User: The target is the ComN-like post-transcriptional regulator from Bacillota.

Target sequence: MIDNQLVTDIVNRRKSLHPDDPSVQKEWERLTNIFTKNEDDTVDYFQNCNPEILAWLSEVFEDISAVLQSQRFITCIEGLALKYPGLDLDLDVSYAKKSMNGN

Starting antibody Fv, numbered sequentially along each chain: VH: QVQLVQSGAEVKKPGASVKVSCKASGYTFTSRPIHWVRQAPGQGLEWMGYINPRYDSKSYHQNFKDRVTMTRDTSISTAYMELSRLRSDDTAVYYCARGPGEIISNWALAIWGQGTTVTVSS VL: DIVMSQSPSSLSASVGDRVTITCKSSQSLLDDLDDINYLAWYQQKPGKSPKLLIYWADKLESGVPDRFSGSGSGTDFTLTISSLQPEDFATYYCQQDLSYWTFGQGTKLEIK

Co-folded model of the target and the binder:
Amino acid sequence: MIDNQLVTDIVNRRKSLHPDDPSVQKEWERLTNIFTKNEDDTVDYFQNCNPEILAWLSEVFEDISAVLQSQRFITCIEGLALKYPGLDLDLDVSYAKKSMNGN
Amino acid sequence: QVQLVQSGAEVKKPGASVKVSCKASGYTFTSRPIHWVRQAPGQGLEWMGYINPRYDSKSYHQNFKDRVTMTRDTSISTAYMELSRLRSDDTAVYYCARGPGEIISNWALAIWGQGTTVTVSS
Amino acid sequence: DIVMSQSPSSLSASVGDRVTITCKSSQSLLDDLDDINYLAWYQQKPGKSPKLLIYWADKLESGVPDRFSGSGSGTDFTLTISSLQPEDFATYYCQQDLSYWTFGQGTKLEIK
Repeated sequence: MIDNQLVTDIVNRRKSLHPDDPSVQKEWERLTNIFTKNEDDTVDYFQNCNPEILAWLSEVFEDISAVLQSQRFITCIEGLALKYPGLDLDLDVSYAKKSMNGN
Repeated sequence: QVQLVQSGAEVKKPGASVKVSCKASGYTFTSRPIHWVRQAPGQGLEWMGYINPRYDSKSYHQNFKDRVTMTRDTSISTAYMELSRLRSDDTAVYYCARGPGEIISNWALAIWGQGTTVTVSS
Repeated sequence: DIVMSQSPSSLSASVGDRVTITCKSSQSLLDDLDDINYLAWYQQKPGKSPKLLIYWADKLESGVPDRFSGSGSGTDFTLTISSLQPEDFATYYCQQDLSYWTFGQGTKLEIK
């Protein structure tokens, strides 16, 4: 089970950082580690994800996809882009799809 | 097996630039950041910055921010570090390094290149 | 930057000795999010790249002999070599990776 409060706390820390802060990469890796441990848990989390948190988590869609190599995850985030068109997820979804073959 | 192989030693004059390469193999190059660390003769280790090769995003230590440029070429799995306006105190061994492959949130530097000696002298 | 201070700067010891090296940070390295101390130890031999020994203050890197151990929390950390071997004579660095990547100045371990 993915800890919703932990993810929220990491996202809030990420939000407080300047884009050039090296800690941005650390928070991305922390999120990536959480979301790459178990495919079922990751898909379940994103299916029920708060859209305000989701808008920040899209930054790591590509990283998650590169590790999980999961079509179920891709289908899930494609559905989220349709469900929340105002979050502008299409580009991050496209990058996640491109990382499915690892490079 | 994971390897980082660096370009050969360089001798430069003050005011010149140097560009060191770091070729990655044995893993997906875009999956992990590449860090650059230098070590002056008889001195300790100094972190210079990193590049995330997936996004071409960079973060530099303030001591180098106005002189260092980190780039990459994903088609040949190679990262580059360029240091401009060289001074004699830039004489050092320059390393590229990467975090562990299996623990994404472990930010220790587990994989190191062999080092590139850069000598700056008049 | 978080400043890392090692002690001692150098020491001499004999094969078989128990050796301790200390590292002190200017700020706590314990992250409230995960209760992990973001402190690593490296070994470096002359002319060679650093080798990671310990991460997260007390976790042994794969392939590192179990005579190496790390301990400590917050601002005070220790690397211990329980029974010194000939191949352990080197320079040791602590390094924090909580905020940037900063290294201690090193501790040179020499044969007595």

Advisor: Every structure and effect on binding described here comes from computation, not experiment.

User: What verdict would you give light-chain L33I for binding the target?

Advisor: Neutral; predicted binding is flat, so the starting antibody remains the working design. In CDR-L1, light-chain Leu33 rests against target Ile10, Arg13 and Arg30. Isoleucine keeps the first two and trades Arg30 for Asp9, suggesting that a similarly sized hydrophobic side chain serves equally well. Elsewhere, heavy-chain Trp47 meets target Pro22, and heavy-chain Ile104 leaves target Thr32.

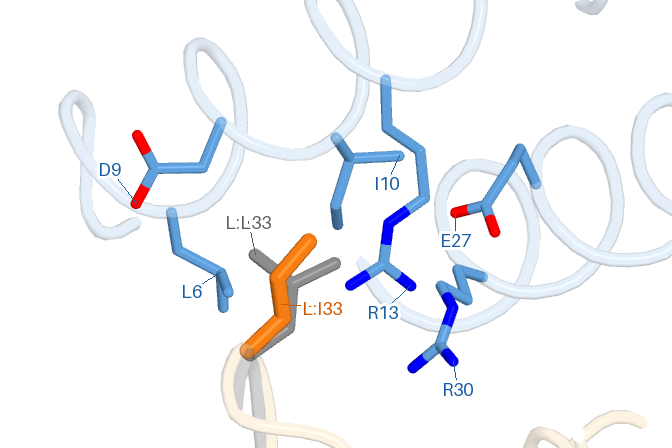
Light-chain L33I near target Asp9, Ile10, Arg13 and Arg30, with the old side chain gray, the new one orange and target residues blue. In every panel, a dashed line is a polar contact in that particular model; the text counts only contacts that most of the models share.

User: Explain what heavy-chain S59Y does to binding.

Advisor: It impairs predicted binding. Ser59, in CDR-H2, hydrogen-bonds to the backbone of target Asp20 and touches Pro22. Tyrosine lies against target Asp20, Asp21 and Pro22 but loses that bond, while heavy-chain Tyr55 and Ile104 also shed contacts. A short polar side chain probably fits this target loop better than a bulky ring.

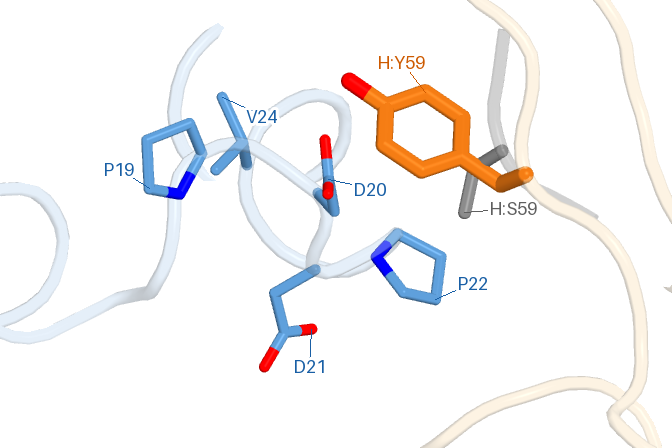
Heavy-chain S59Y beside target Asp20, Asp21 and Pro22.

User: Is the heavy-chain P33D candidate predicted to bind less well than the working design?

Advisor: Yes, much weaker binding is predicted. Pro33, in CDR-H1, sits against target Gln25. The candidate cannot be placed reliably on the target, so its contacts are unknown. One possibility is that a negative charge is costly in this spot, close to target Glu29.

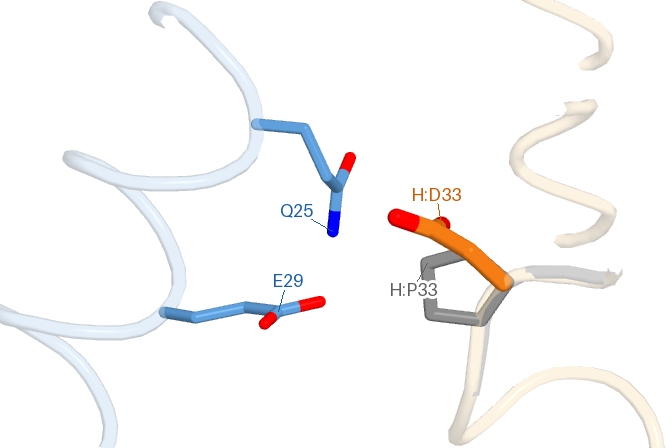
Heavy-chain P33D laid onto the working design's pose, with target Gln25 and Glu29.

User: Is the heavy-chain T28Y candidate a stronger or weaker binder than the working design?

Advisor: Weaker, by prediction. Thr28, in CDR-H1, only grazes target Gly102, and tyrosine only grazes target Ser99. Light-chain Tyr100 loses its backbone hydrogen bond to target Lys26, but nothing at the mutated site explains the decline.

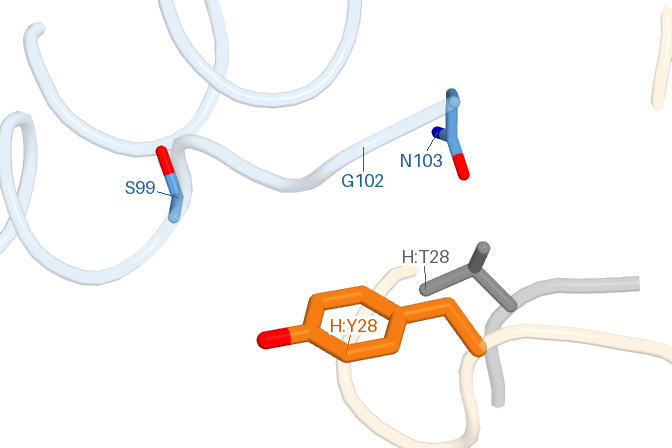
Heavy-chain T28Y near target Ser99, Gly102 and Asn103.

User: Verdict on heavy-chain P33V?

Advisor: Beneficial for predicted binding, and this candidate becomes the working design. Valine sits against target Gln25 just as proline does, while heavy-chain Tyr55 loses its hydrogen bond to the backbone of target Glu59. The contacts therefore do not explain the gain. Valine may keep a compact, nonpolar fit while freeing CDR-H1 from proline's backbone constraint.

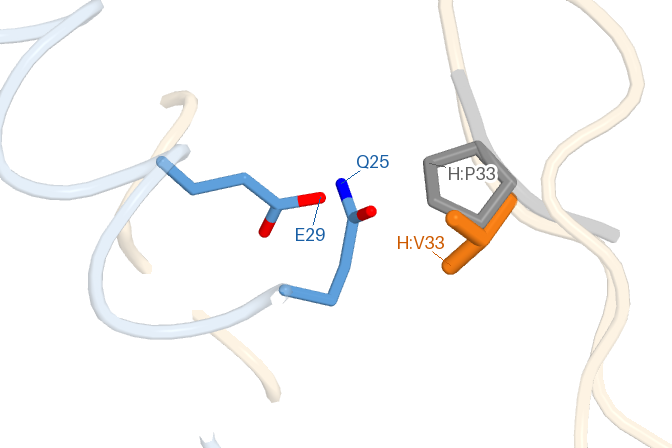
Heavy-chain P33V beside target Gln25 and Glu29.

User: What verdict would you give heavy-chain I104P?

Advisor: Unfavourable; predicted binding goes down sharply. Ile104, in CDR-H3, leans on target Glu29, whereas proline meets target Asn33 instead. Heavy-chain Tyr55 also stops packing against target Asp63. Proline might bend the loop in a way this particular design tolerates poorly, but the contact changes alone do not account for so large a drop.

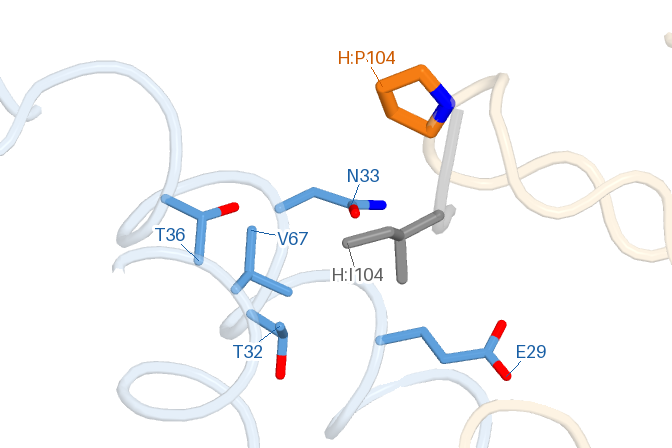
Heavy-chain I104P among target Glu29, Thr32, Asn33 and Val67.

User: Explain what heavy-chain W107T does to binding.

Advisor: It is predicted to impair binding. Trp107, in CDR-H3, lies against target Lys26 and Arg30 and hydrogen-bonds to Glu29. Threonine scarcely reaches Lys26 and Glu29. Light-chain Leu33 and Trp101 also lose contact with target Arg30 and Lys26, respectively. The indole probably suits this helix because it covers long side chains while donating a hydrogen bond.

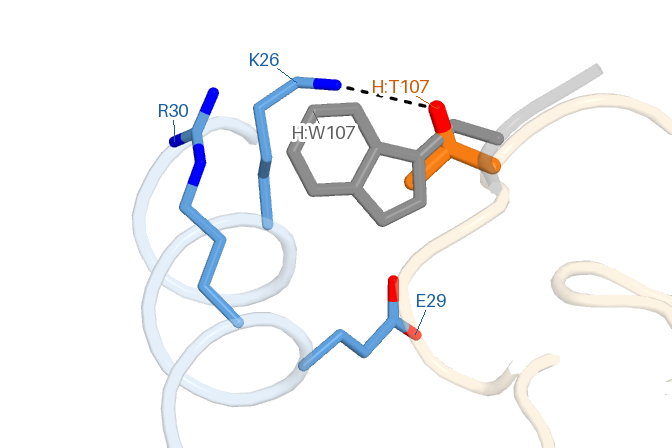
Heavy-chain W107T facing target Lys26, Glu29 and Arg30.

User: Would one expect heavy-chain S105G to weaken binding?

Advisor: Yes, weaker binding is expected. Ser105, in CDR-H3, brushes target Glu29, Arg30 and Asn33, and glycine makes no consistent contact. Such light contacts seem too little to explain the loss, so glycine's extra flexibility may contribute by loosening the loop.

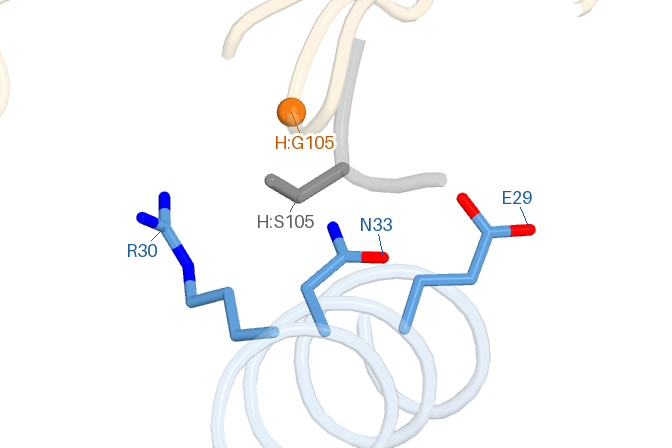
Heavy-chain S105G near target Glu29, Arg30 and Asn33.

User: Is the light-chain L98D candidate stronger or weaker than the working design?

Advisor: Neither; its predicted binding is about on par, and leucine stays. This CDR-L3 position hydrogen-bonds to target Lys26 through its backbone, which either residue can supply. That probably explains the tolerance. Aspartate gains no salt bridge despite the nearby lysine.

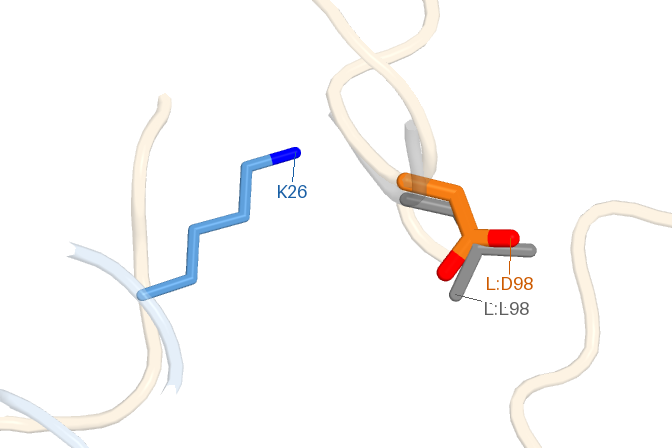
Light-chain L98D beside target Lys26.

User: Verdict on heavy-chain V33Q?

Advisor: Strongly detrimental to modelled binding. Glutamine, like valine, touches target Gln25, but the antibody shifts on the target. Heavy-chain Tyr50 loses its hydrogen bond to the target Pro22 backbone and its packing against Gln25, and heavy-chain Asn52 loses its bond to Gln25.

New hydrogen bonds, from heavy-chain Thr30 to target Glu62 and heavy-chain Tyr50 to the target Asp20 backbone, do not compensate. Together with the aspartate result, this suggests that the position needs a small nonpolar residue.

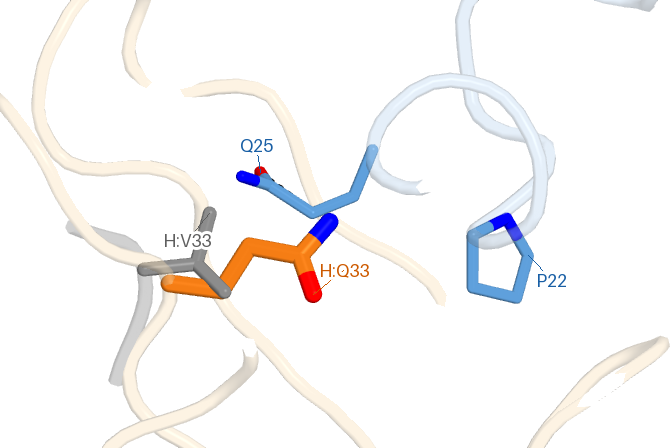
Heavy-chain V33Q near target Pro22 and Gln25, with the earlier antibody laid onto the new pose.

User: What verdict would you give heavy-chain Y50S?

Advisor: Unfavourable; computed binding goes down. Tyr50, in CDR-H2, presses against target Pro22 and Gln25 and hydrogen-bonds to the Pro22 backbone. Serine also has a hydroxyl but makes no lasting contact, presumably because it is too short. Heavy-chain Tyr55 also loses packing against target Glu62 and Asp63.

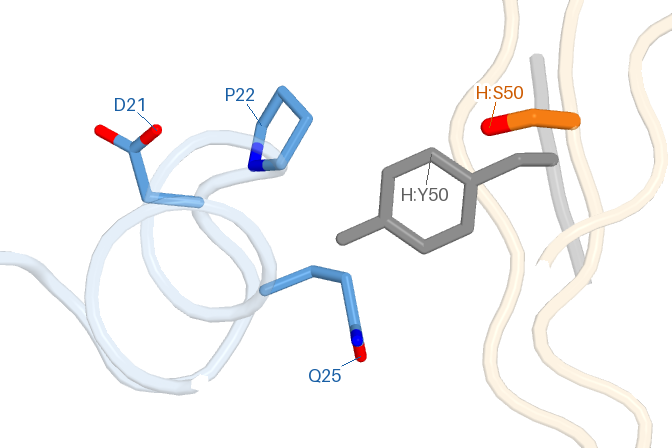
Heavy-chain Y50S near target Asp21, Pro22 and Gln25.

User: Explain what light-chain Y38F does to binding.

Advisor: It greatly impairs predicted binding. Tyr38, in CDR-L1, only skims target Arg30, and phenylalanine skims Lys26 and Arg30. Elsewhere, heavy-chain Arg54 loses its salt bridge to target Glu62, while heavy-chain Trp107 and light-chain Trp101 gain some packing. The hydroxyl may be a useful polar partner for target Arg30, though these contacts leave the size of the effect unexplained.

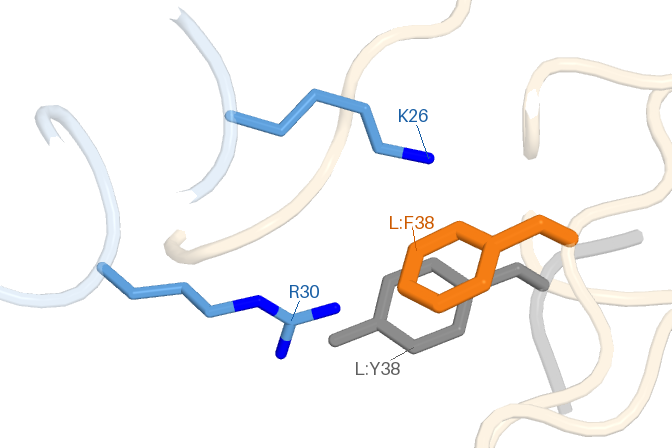
Light-chain Y38F beside target Lys26 and Arg30.

User: Is the heavy-chain Y55F candidate expected to bind less well than the working design?

Advisor: Yes, weaker binding is predicted. Tyr55, in CDR-H2, nestles against target Trp28, Glu62 and Asp63 and hydrogen-bonds to Asp63. Phenylalanine retains only the Trp28 contact. This acidic patch appears to want a hydrogen-bond donor, which a bare ring lacks.

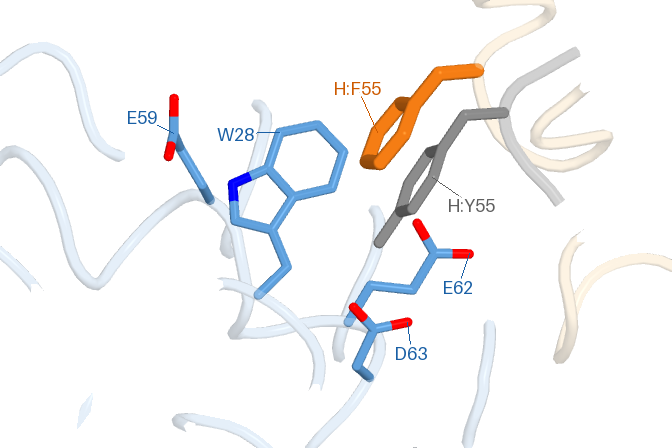
Heavy-chain Y55F among target Trp28, Glu62 and Asp63.

User: Is the heavy-chain Y55R candidate a stronger or weaker binder?

Advisor: Stronger, by prediction, so Y55R joins heavy-chain P33V in the working design. Arginine keeps tyrosine's contact with target Trp28, forms a salt bridge with Asp63 and hydrogen-bonds to the Glu59 backbone. Its long stem and positive tip plausibly suit an aromatic residue flanked by acids. The gain comes even though heavy-chain Arg54 loses its salt bridge to target Glu62.

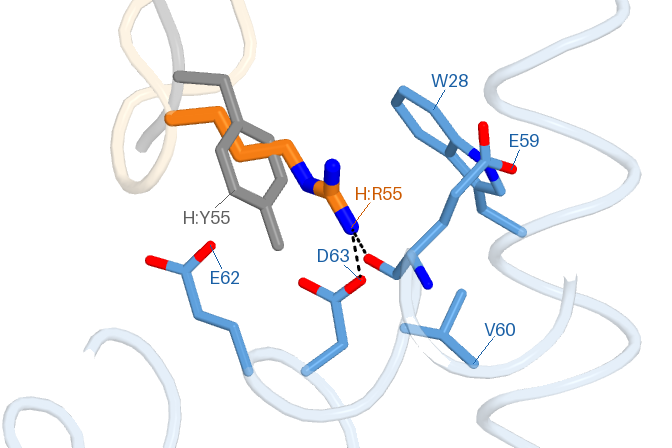
Heavy-chain Y55R among target Trp28, Glu59, Glu62 and Asp63.

User: Verdict on heavy-chain I104P in this working design?

Advisor: Neutral for predicted binding, and isoleucine stays. Here Ile104 touches target Glu29, Thr32 and Asn33, while proline keeps only Asn33. Proline has the same partner in the earlier candidate, where the computed penalty is large, so its contacts do not explain the difference. The mutation's cost seems to depend on the rest of the antibody, which now carries heavy-chain Arg55.

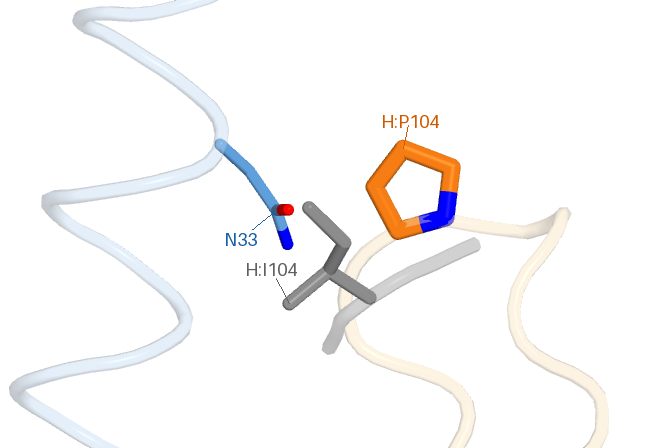
Heavy-chain I104P beside target Asn33, with the earlier antibody laid onto the new pose.

User: What verdict would you give light-chain L33F?

Advisor: Neutral; modelled binding is flat, and leucine is kept. Phenylalanine preserves leucine's contacts with target Asp9, Ile10, Arg13 and Arg30 and adds Leu6. Losses elsewhere may offset that: heavy-chain Ile104 leaves target Glu29, and light-chain Tyr100 loses its backbone hydrogen bond to target Lys26.

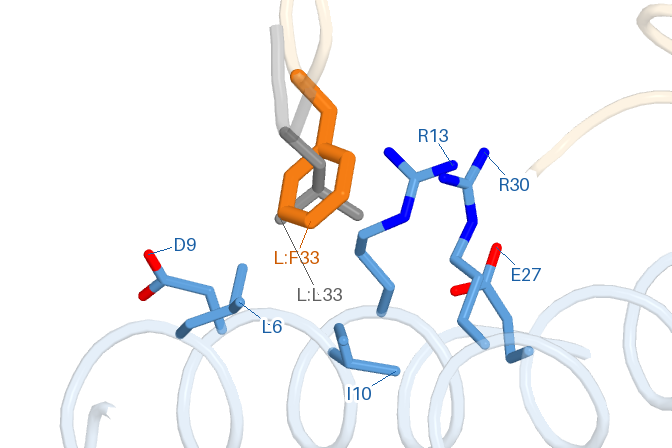
Light-chain L33F against target Leu6, Asp9, Ile10, Arg13 and Arg30.

User: Explain what light-chain L33W does to binding.

Advisor: It severely impairs predicted binding. Tryptophan keeps leucine's contacts with target Asp9 and Arg13 but loses Ile10 and Arg30, and the antibody changes position. A site that accepts leucine, isoleucine and phenylalanine apparently has no room for the larger double ring.

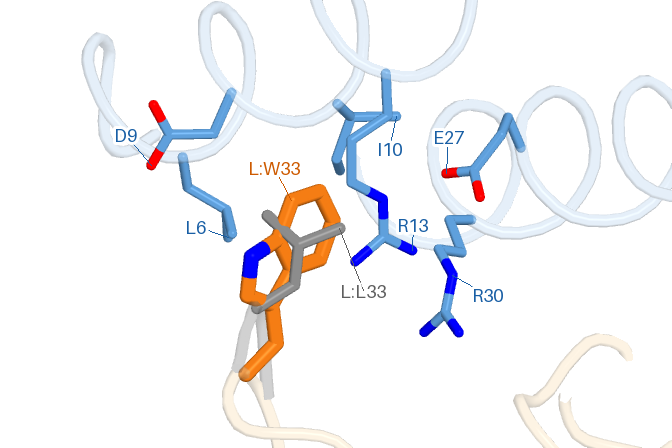
Light-chain L33W near target Asp9, Ile10, Arg13 and Arg30.

User: Is the heavy-chain R55W candidate predicted to bind less well than the working design?

Advisor: Yes, far weaker binding is expected. Tryptophan settles against target Glu62 and Tyr95, giving up arginine's Trp28 packing, Glu59 backbone bond and Asp63 salt bridge. Heavy-chain Arg54 regains its salt bridge to target Glu62, and heavy-chain Ser105 bonds to target Asn33, but these do not make up the loss. Across the residues tried here, engaging both target Trp28 and Asp63 seems to be what counts.

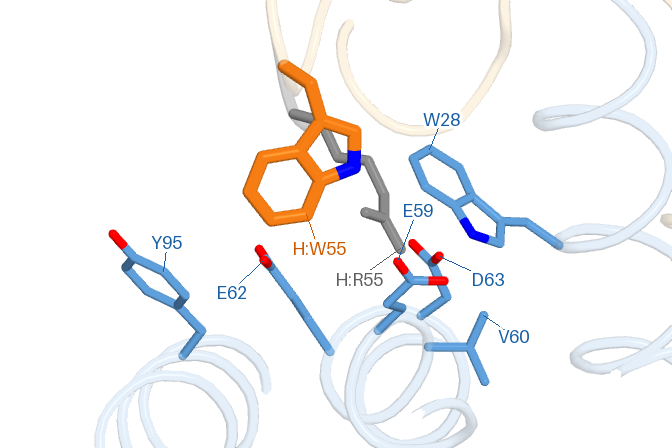
Heavy-chain R55W among target Trp28, Glu59, Glu62, Asp63 and Tyr95.

User: Which design comes out best overall?

Advisor: The one carrying heavy-chain P33V and Y55R. It is predicted to bind far better than the starting antibody, with moderate confidence in the modelled interface.

Its sequence: VH: QVQLVQSGAEVKKPGASVKVSCKASGYTFTSRVIHWVRQAPGQGLEWMGYINPRRDSKSYHQNFKDRVTMTRDTSISTAYMELSRLRSDDTAVYYCARGPGEIISNWALAIWGQGTTVTVSS VL: DIVMSQSPSSLSASVGDRVTITCKSSQSLLDDLDDINYLAWYQQKPGKSPKLLIYWADKLESGVPDRFSGSGSGTDFTLTISSLQPEDFATYYCQQDLSYWTFGQGTKLEIK

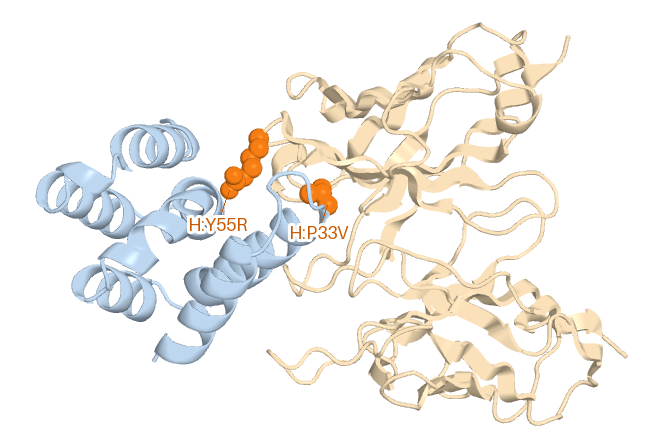
The whole final complex, with the target pale blue, the antibody pale orange and the side chains of heavy-chain Val33 and Arg55 as orange spheres.

User: What does this target want from a binder?

Advisor: At target Trp28, Glu59 and Asp63, the predictions favour a long, positive hydrogen-bond donor, with arginine the best residue tried at heavy-chain 55. Around target Asp20, Pro22 and Gln25, they favour compact, nonpolar valine at heavy-chain 33, supported by hydrogen bonds from heavy-chain Tyr50, Asn52 and Ser59.

Along the target helix bearing Lys26, Glu29 and Arg30, they favour the broad ring of heavy-chain Trp107, with Ile104 packing nearby. Target Lys26 is held by the backbone of light-chain Asp97, Leu98 and Tyr100. Target Arg30 pairs with light-chain Asp31 and Asp34 and, in the final model, hydrogen-bonds to light-chain Tyr38. Beside target Ile10 and Arg13, light-chain 33 suits a hydrophobic residue no larger than phenylalanine.

In the heavy chain, the predictions argue against aspartate or glutamine at 33, phenylalanine or tryptophan at 55, tyrosine at 28 or 59, and shrinking Tyr50, Ser105 or Trp107. Proline at heavy-chain 104 is neutral at best. In the light chain, they argue against tryptophan at 33 and against removing the hydroxyl of Tyr38.